# Fitting a minibinder to a Sphingomonas protein

The surface this binder covers is a largely nonpolar patch formed by helices and neighbouring loops, with a few charged side chains around it. It belongs to our target, a gene transfer agent family protein from Sphingomonas, and the binder is an 81-residue design with two helices. Every structure and binding outcome here is a computer prediction, not a measurement.

Target sequence: MATPIGGVRFEAGGRTRSLRFTTNALCMAEEALDKRVIEIATELEMGVGVRTLRTLFWAGGDDQQATMAQVGDLIDEIGVRKATELALDAFAAAFPVTEGKGGGEANPQ

Starting binder: SKEEIEEKIEELKADFIRELRRHVRAIKLMMRIIASEEENGVPDEDSYELLREHIQSFHEAFERFRRELEELIEELEEEES

Backbone model:
């Protein structure tokens, strides 16, 4: 299944939704969490808080009318573990490999 | 019991493997974010410091795994004596 450019798709609430971290979404997340993007990414990998996860789905989600409570309900439907993986995938998509070696292999001698 | 300790060892190993995978993914993502910062002409020296801190955090996690494993092996030896 092809992902959106810079984002990911997932099924929830009876429809296909997307999570995409545009520059604006990242700024919104940084402001709401008072953390830099690289710190948020580290938290996602090392043990994400539910407030951080909800904020990310609010900031990068495709429903601008959703309340924080509704975003939380969406995460409950998806499950925290799957929601975390989606957020990580969306982060990876937002920072793609642009050179031949960015996501590439080490070639040890 | 011996069986209970052996189950704890297997759980500890599985938990550490999951943690290791998370650290590798985090490092890869941090490197991609740093590369993006450099391409946009505003390198952030604090980002390299965070990467070093993350590597140190992983080293500490590995040392905790070693210590917990050694404790369980010691318990296993006590059950067998």
């Amino acid at each position: 299944m092809a992902t959106p450019i810079g984002g990911v798709r997932f099924e929830a609430g009876g429809r296909t939704r997307s999570l995409r971290f545009t520059t604006n979404a990242l700024c919104m997340a940084e402001e709401a969490l008072d953390k830099r993007v690289i710190e948020i990414a580290t938290e996602l990998e090392m043990g994400v808080g539910v407030r951080t996860l909800r904020t990310l789905f609010w900031a990068g989600g495709d429903d601008q009318q959703a309340t924080m409570a509704q975003v939380g309900d969406l995460i409950d439907e998806i499950g925290v573990r799957k929601a975390t993986e989606l957020a990580l995938d969306a982060f990876a998509a937002a920072f793609p490999v642009t050179e031949g070696k960015g996501g590439g292999e080490a070639n040890p001698q | 019991s011996k069986e209970e300790i052996e189950e704890k060892i297997e759980e500890l190993k599985a938990d550490f493997i999951r943690e290791l995978r998370r650290h590798v993914r985090a490092i890869k993502l941090m490197m991609r974010i740093i590369a993006s910062e450099e391409e946009n002409g505003v390198p952030d020296e604090d980002s390299y410091e965070l990467l070093r801190e993350h590597i140190q955090s992983f080293h500490e996690a590995f040392e905790r795994f070693r210590r917990e494993l050694e404790e369980l092996i010691e318990e296993l030896e006590e059950e067998e004596s």

Each trial changes the binder and is compared with the baseline, the best design up to that point.

## Trial 1: R22E/R32K

Binder R22 rests against target E45. Binder R32 hydrogen-bonds to the backbone of target A92 and F95 and lies along both, as well as P96 and V97. Is R22E/R32K a neutral change for binding?

Prediction: No, it is detrimental, and the baseline stays. The model finds no reliable pose. Lysine keeps the charge but lacks arginine's flat, branched set of hydrogen-bond donors, and E22 may repel target E45. Either could be responsible.

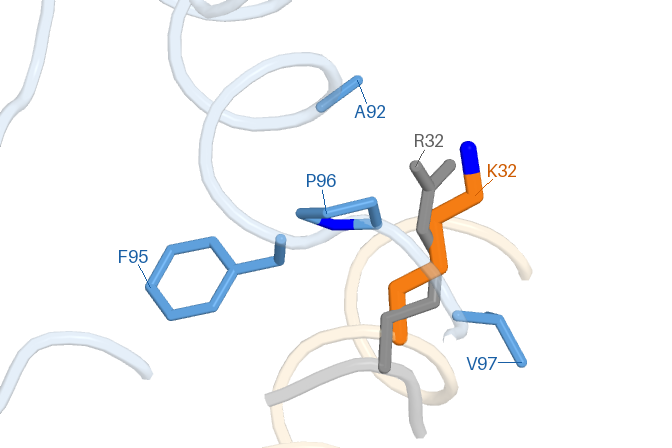
R32K near target A92, F95, P96 and V97, with the old side chain gray, the new one orange and target residues blue. Here and below, any dashes link polar atoms that lie close in one sampled model; the description keeps to bonds found in a majority of the models.

## Trial 2: L20Y/R22K/M30Q

Binder L20 has no lasting target contact, R22 meets target E45, and M30 sits against target I38. Is L20Y/R22K/M30Q a good idea or a bad one?

Prediction: A bad idea; modelled binding drops and the variant is set aside. Its placement is uncertain. A polar amide beside target I38 is a plausible cause, though the three substitutions are not separated.

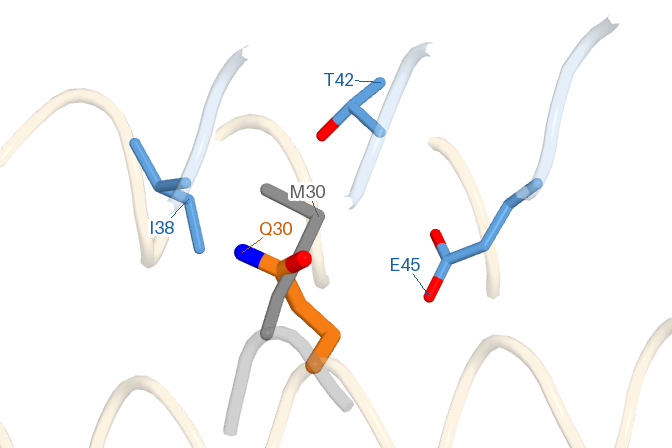
M30Q with target I38, T42 and E45.

## Trial 3: I17N/L20Y/S47D

Binder I17 and L20 make no consistent contact, while S47, on the second helix, only grazes target R36 and I38. Does I17N/L20Y/S47D damage binding?

Prediction: It doesn't; computed binding improves, and this becomes the baseline. D47 forms a salt bridge with target R36 and rests against I38, while N17 and Y20 stay out of contact. Binder R22 and A26 gain target M46, and binder L50 gains target I38. Binder D44 loses its own bridge to target R36, and binder L29 loses target F91. The likeliest reading is that position 47 offers the arginine a better-placed partner.

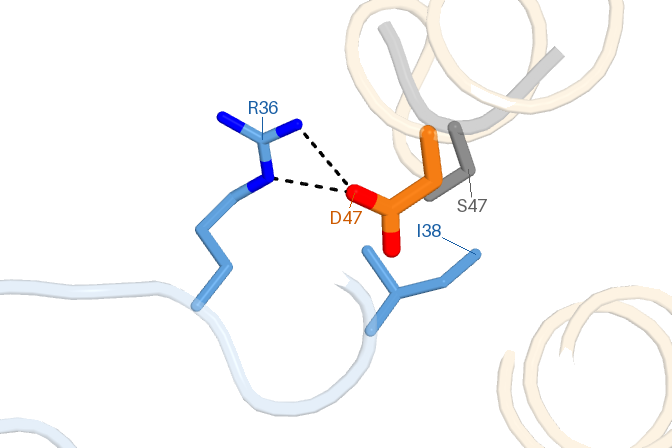
S47D with target R36 and I38.

## Trial 4: R25Y/S36D/E39M

Binder R25 makes a salt bridge with target E45, S36 touches target F95, and binder E39 has no regular partner. Suppose R25Y/S36D/E39M were present: would the binder be poorer?

Prediction: Yes, a much poorer one, so we keep the baseline. No convincing complex emerges. Aspartate may be costly to strip of water beside the target's phenylalanine, or tyrosine may be too bulky at 25.

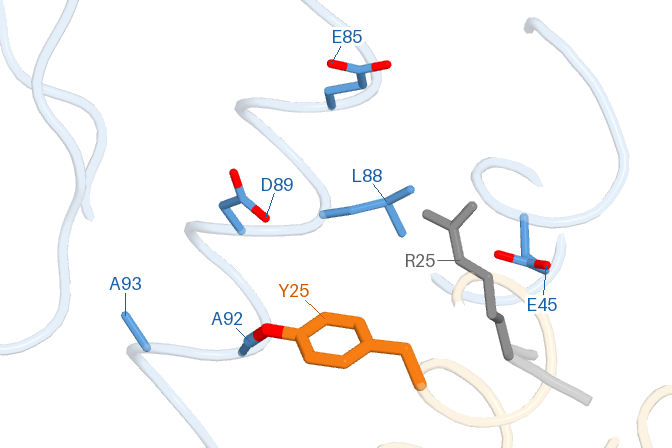
R25Y with target E45, E85, L88, D89, A92 and A93.

## Trial 5: R25A/H54Y

Binder R25 still pairs with target E45, and binder H54 leans on target M46. Plainly put, does R25A/H54Y help or harm?

Prediction: It helps, and both substitutions are carried forward. A25 touches target E45 without a salt bridge, so that bridge appears dispensable. Y54 spans target T42 and M46. Binder M30 also gains target T42, while binder I33 loses target V37. The larger ring probably covers this surface better than histidine does, though it is not tested alone.

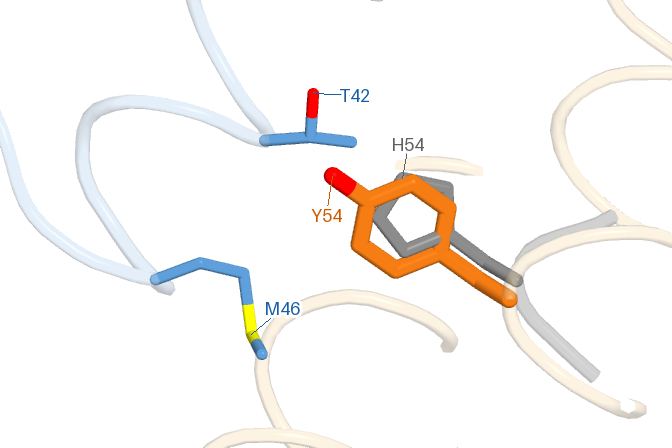
H54Y with target T42 and M46.

## Trial 6: R32K/D47L

Binder R32 grips the backbone of target A92 and F95, and D47 bridges to target R36 while touching I38. Does the R32K/D47L variant bind more tightly than the baseline?

Prediction: No, far less tightly, and it is dropped. The model cannot place it with confidence. Leucine cannot make the salt bridge and lysine is a limited hydrogen-bond donor, so both polar anchors may be weakened together.

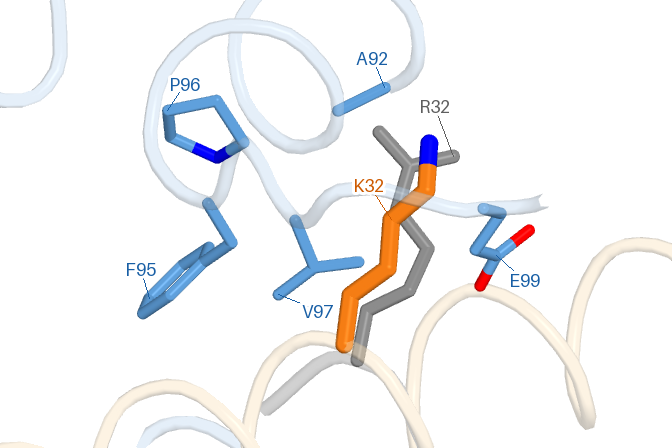
R32K with target A92, F95, P96, V97 and E99.

## Trial 7: H23Y/F62V

Binder H23 lies against target M46, and F62 has no persistent target contact. Is H23Y/F62V neutral as far as binding goes?

Prediction: No, it is beneficial, giving a new baseline. Y23 keeps the contact with target M46, V62 makes none, and binder I33 recovers target V37. Aromatic rings sit well against methionine, which may favor tyrosine here, but an indirect effect of V62 is also possible.

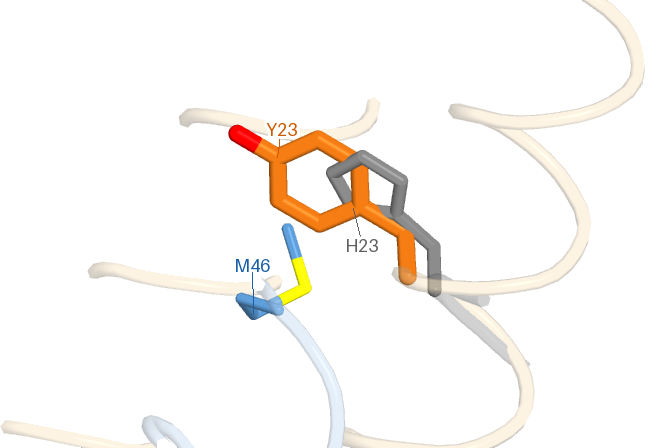
H23Y with target M46.

## Trial 8: R22I/R32I/L50H

Binder R22 now touches target M46, R32 holds the stretch from target A92 to V97, and L50 contacts target I38 and E39. Is R22I/R32I/L50H a good move or a bad one?

Prediction: A bad one; expected affinity falls sharply and the baseline stands. No trustworthy pose remains. Isoleucine's side chain cannot hydrogen-bond to the target backbone at all, and histidine brings polarity next to target I38. Both could contribute.

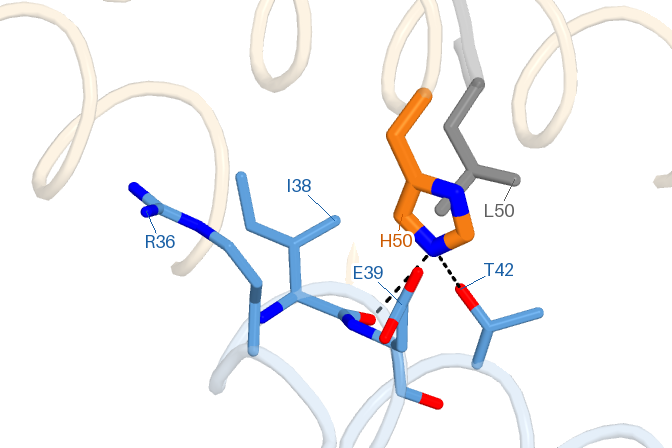
L50H with target R36, I38, E39 and T42.

## Trial 9: I33L/D46Y/Y54L

Binder I33 nestles among target V37, I38 and F95. Binder D46 has a backbone hydrogen bond with target R36, and Y54 currently meets target T42. Would I33L/D46Y/Y54L damage binding?

Prediction: It would; binding suffers badly, and none of these is kept. The docking is unresolved. Leucine branches differently from isoleucine and may fit that nonpolar cluster poorly, but losing the ring at 54 or adding one at 46 could matter as much.

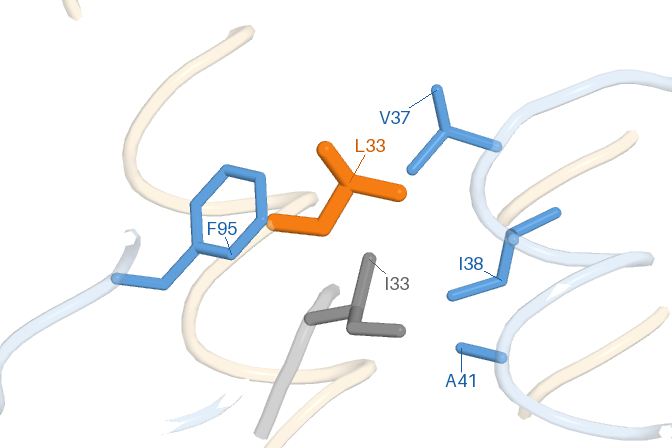
I33L with target V37, I38, A41 and F95.

## Trial 10: K28N/M30Q

Binder K28 has no stable partner on the target, while M30 covers target I38 and T42. With K28N/M30Q in place, would we have a poorer binder?

Prediction: Yes, poorer by a wide margin, so the baseline is unchanged. The model settles on no dependable arrangement. As in trial 2, glutamine replaces a nonpolar contact, although asparagine at 28 could also weaken the helix.

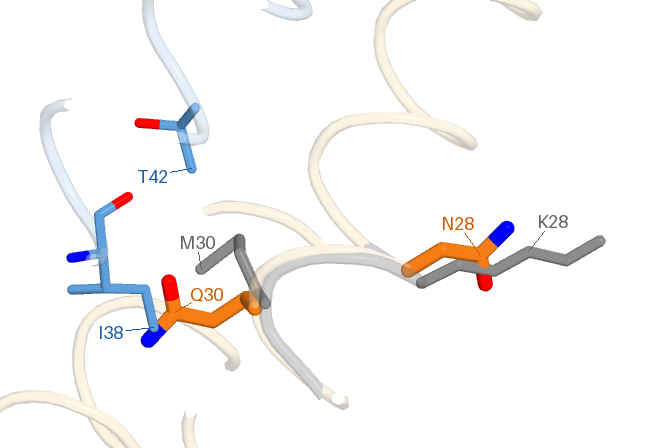
M30Q and K28N, overlaid on the baseline pose, with target I38 and T42.

## Trial 11: I34F/E39L

Binder I34 touches target I38, and binder E39 is not steadily engaged. Does I34F/E39L help binding or harm it?

Prediction: It harms it greatly and is discarded. There is no credible pose to inspect. Binder residues 30, 33, 34, 47 and 50 already surround target I38 in the baseline, so a phenyl ring may not find room. L39 could share the blame.

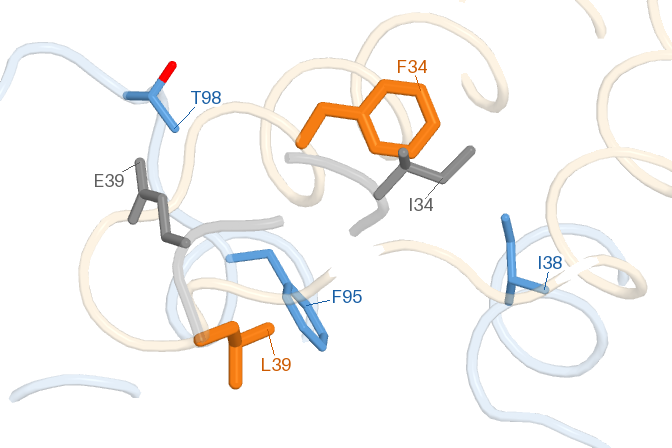
E39L and I34F, superimposed on the baseline pose, with target I38, F95 and T98.

## Trial 12: L50M/Y54S

Binder L50 rests on target I38 and E39, and Y54 on target T42. Does the L50M/Y54S variant hold the target more tightly than the baseline does?

Prediction: No, much less tightly, and it is not adopted. M50 retains both contacts and adds target T42, but S54 no longer reaches the target consistently. Losing the ring is therefore the likelier cause, and the extra contact at 50 does not compensate.

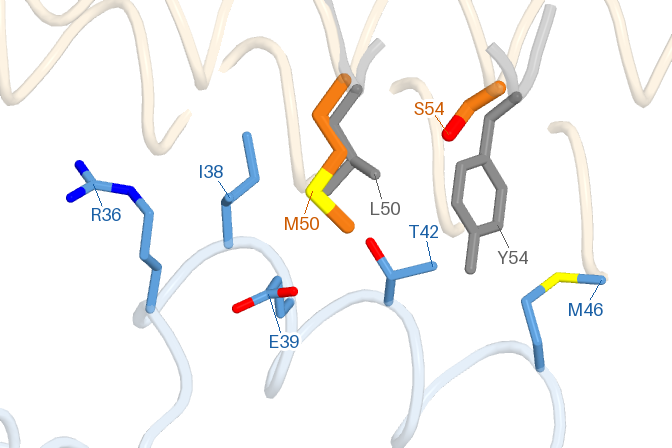
L50M and Y54S with target R36, I38, E39, T42 and M46.

## Trial 13: A26R/L29Y/E39N

Binder A26 sits against target E45 and M46, L29 meets target A41, and binder E39 has no fixed contact. Is A26R/L29Y/E39N a neutral change?

Prediction: No, it is strongly detrimental, and the baseline remains. The binder's position becomes uncertain. Arginine might seem to suit target E45, but contacts involving alanine suggest closely spaced helices, which larger residues at 26 and 29 could force apart.

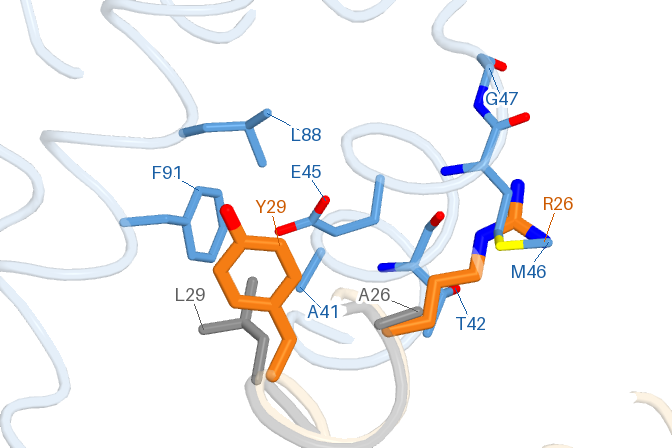
A26R and L29Y, laid over the baseline pose, with target A41, T42, E45, M46, G47, L88 and F91.

## Trial 14: E39K/D44Q/D47E

Binder E39 lacks a steady partner, D44 in the loop just brushes target R36, and D47 bridges to that arginine beside target I38. Is E39K/D44Q/D47E a good idea or a bad one?

Prediction: A bad idea; computed binding falls steeply, so we leave it behind. No well-defined complex appears. Glutamate's extra length may misplace the salt bridge, while the other two substitutions make the binder less negative and perhaps less attractive to target R36.

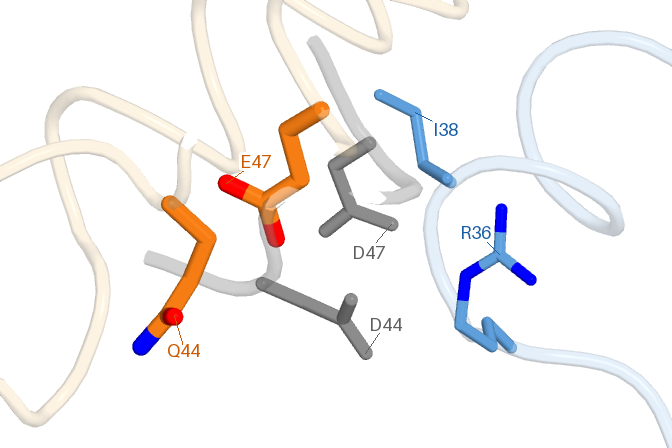
D47E and D44Q, overlaid on the baseline pose, with target R36 and I38.

## Trial 15: R22K/A25D/E70R

Binder R22 touches target M46, A25 touches target E45, and E70 makes no sustained contact. Does R22K/A25D/E70R damage binding?

Prediction: It doesn't; modelled binding improves, and all three enter the baseline. K22 keeps target M46 and R70 has no contact. D25 puts a negative charge near target E45, normally unfavorable, and binder I33 loses target V37. These contacts do not explain the gain. Lysine is evidently acceptable at 22 here, which adds to the suspicion of M30Q in trial 2.

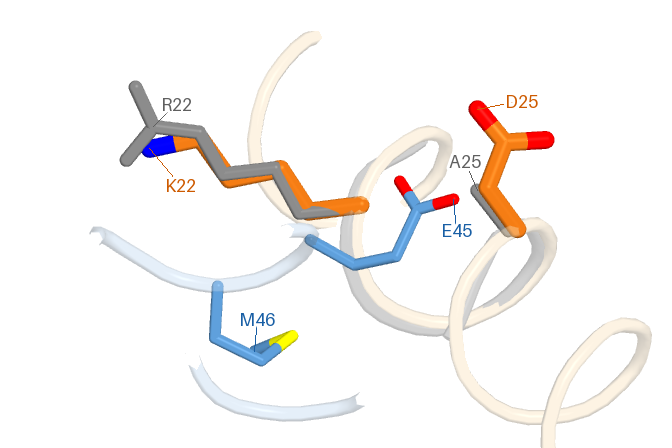
R22K and A25D with target E45 and M46.

## Trial 16: K13A/S36V/R66L

Binder K13 and R66 have no regular target contacts, and S36 lies against target F95. Suppose we make K13A/S36V/R66L: does the binder become poorer?

Prediction: Yes, far poorer, and the baseline holds. The model gives no secure placement. Valine, like aspartate in trial 4, is larger than serine, so space beside target F95 may be tight. The other substitutions might instead disturb the binder itself.

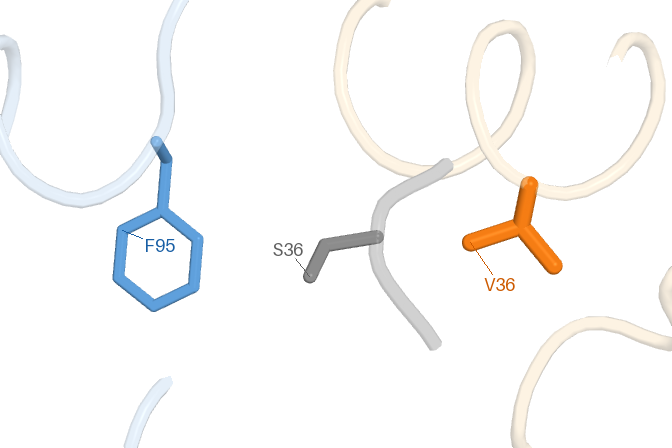
S36V, superimposed on the baseline pose, with target F95.

## Trial 17: K28R/M30H/D47Q

Binder K28 has no consistent contact, M30 covers target I38 and T42, and D47 pairs with target R36 while touching I38. Is K28R/M30H/D47Q a help or a harm?

Prediction: A large harm, so it goes no further. Its binding mode is undetermined. Glutamine removes the charge needed for the salt bridge, and histidine is stiffer and more polar than methionine. Either is a plausible cause.

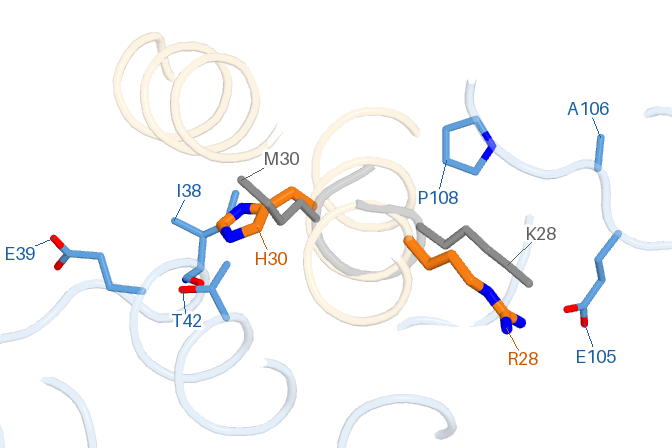
K28R and M30H, laid over the baseline pose, with target I38, E39, T42, E105, A106 and P108.

## Trial 18: E19L/M30Q

Binder E19 has no lasting target contact, and M30 again lies across target I38 and T42. Does the E19L/M30Q variant bind more tightly than the baseline?

Prediction: No, far less tightly, and it is rejected. The pose is unreliable. M30Q has now fared worse with three different sets of companions, which suggests that this spot needs a nonpolar side chain.

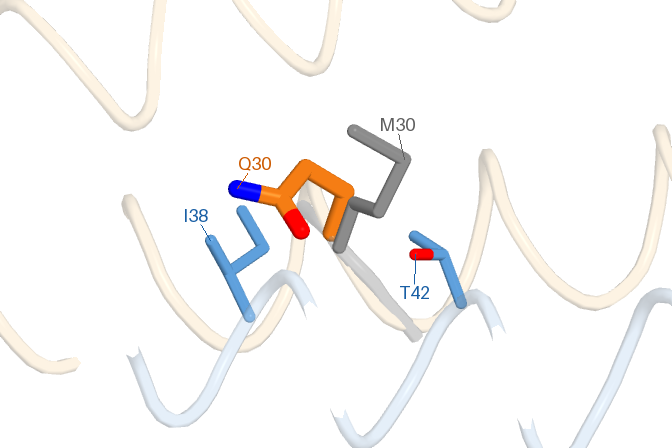
M30Q, overlaid on the baseline pose, with target I38 and T42.

## The resulting design

The best design is the one from trial 15, carrying I17N/L20Y/R22K/H23Y/A25D/S47D/H54Y/F62V/E70R. It is predicted to bind far better than the start, with a confidently modelled interface.

Final binder: SKEEIEEKIEELKADFNREYRKYVDAIKLMMRIIASEEENGVPDEDDYELLREYIQSFHEAVERFRRELRELIEELEEEES

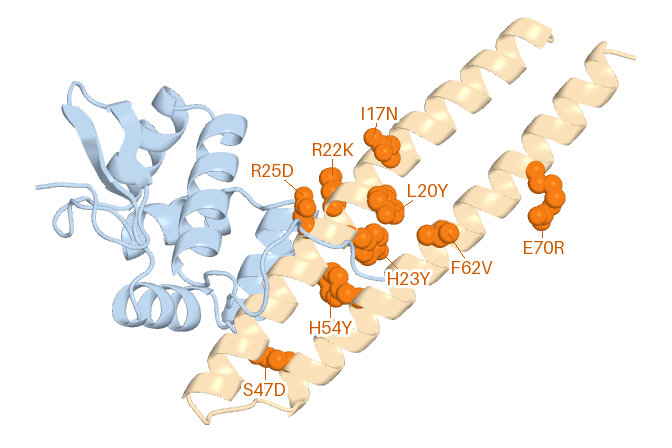
The whole final complex, with the target pale blue, the binder pale orange and side chains that differ from the start as orange spheres.

## What this target wants

Every trial combines substitutions, so preferences at single positions are inferences. The predictions favor a nonpolar centre, with binder M30, I33, I34 and L50 around target I38, and binder L29 against target A41. They favor small residues where space looks tight: binder A26 by target E45 and M46, and binder S36 by target F95. Tyrosines at binder 23 and 54 suit target M46, with Y54 also covering target T42.

The favored polar anchors are binder R32, hydrogen-bonded to the backbone of target A92 and F95, and binder D47, paired with target R36. Binder 22 accepts arginine or lysine, and binder 25 needs no salt bridge to target E45.

The predictions argue against polar residues at binder 30, added bulk at 26, 29, 34 or 36, and loss of the ring at 54. Even the conservative-looking R32K, I33L and D47E appear only in variants predicted to bind worse, so shape probably matters here as much as charge or hydrophobicity.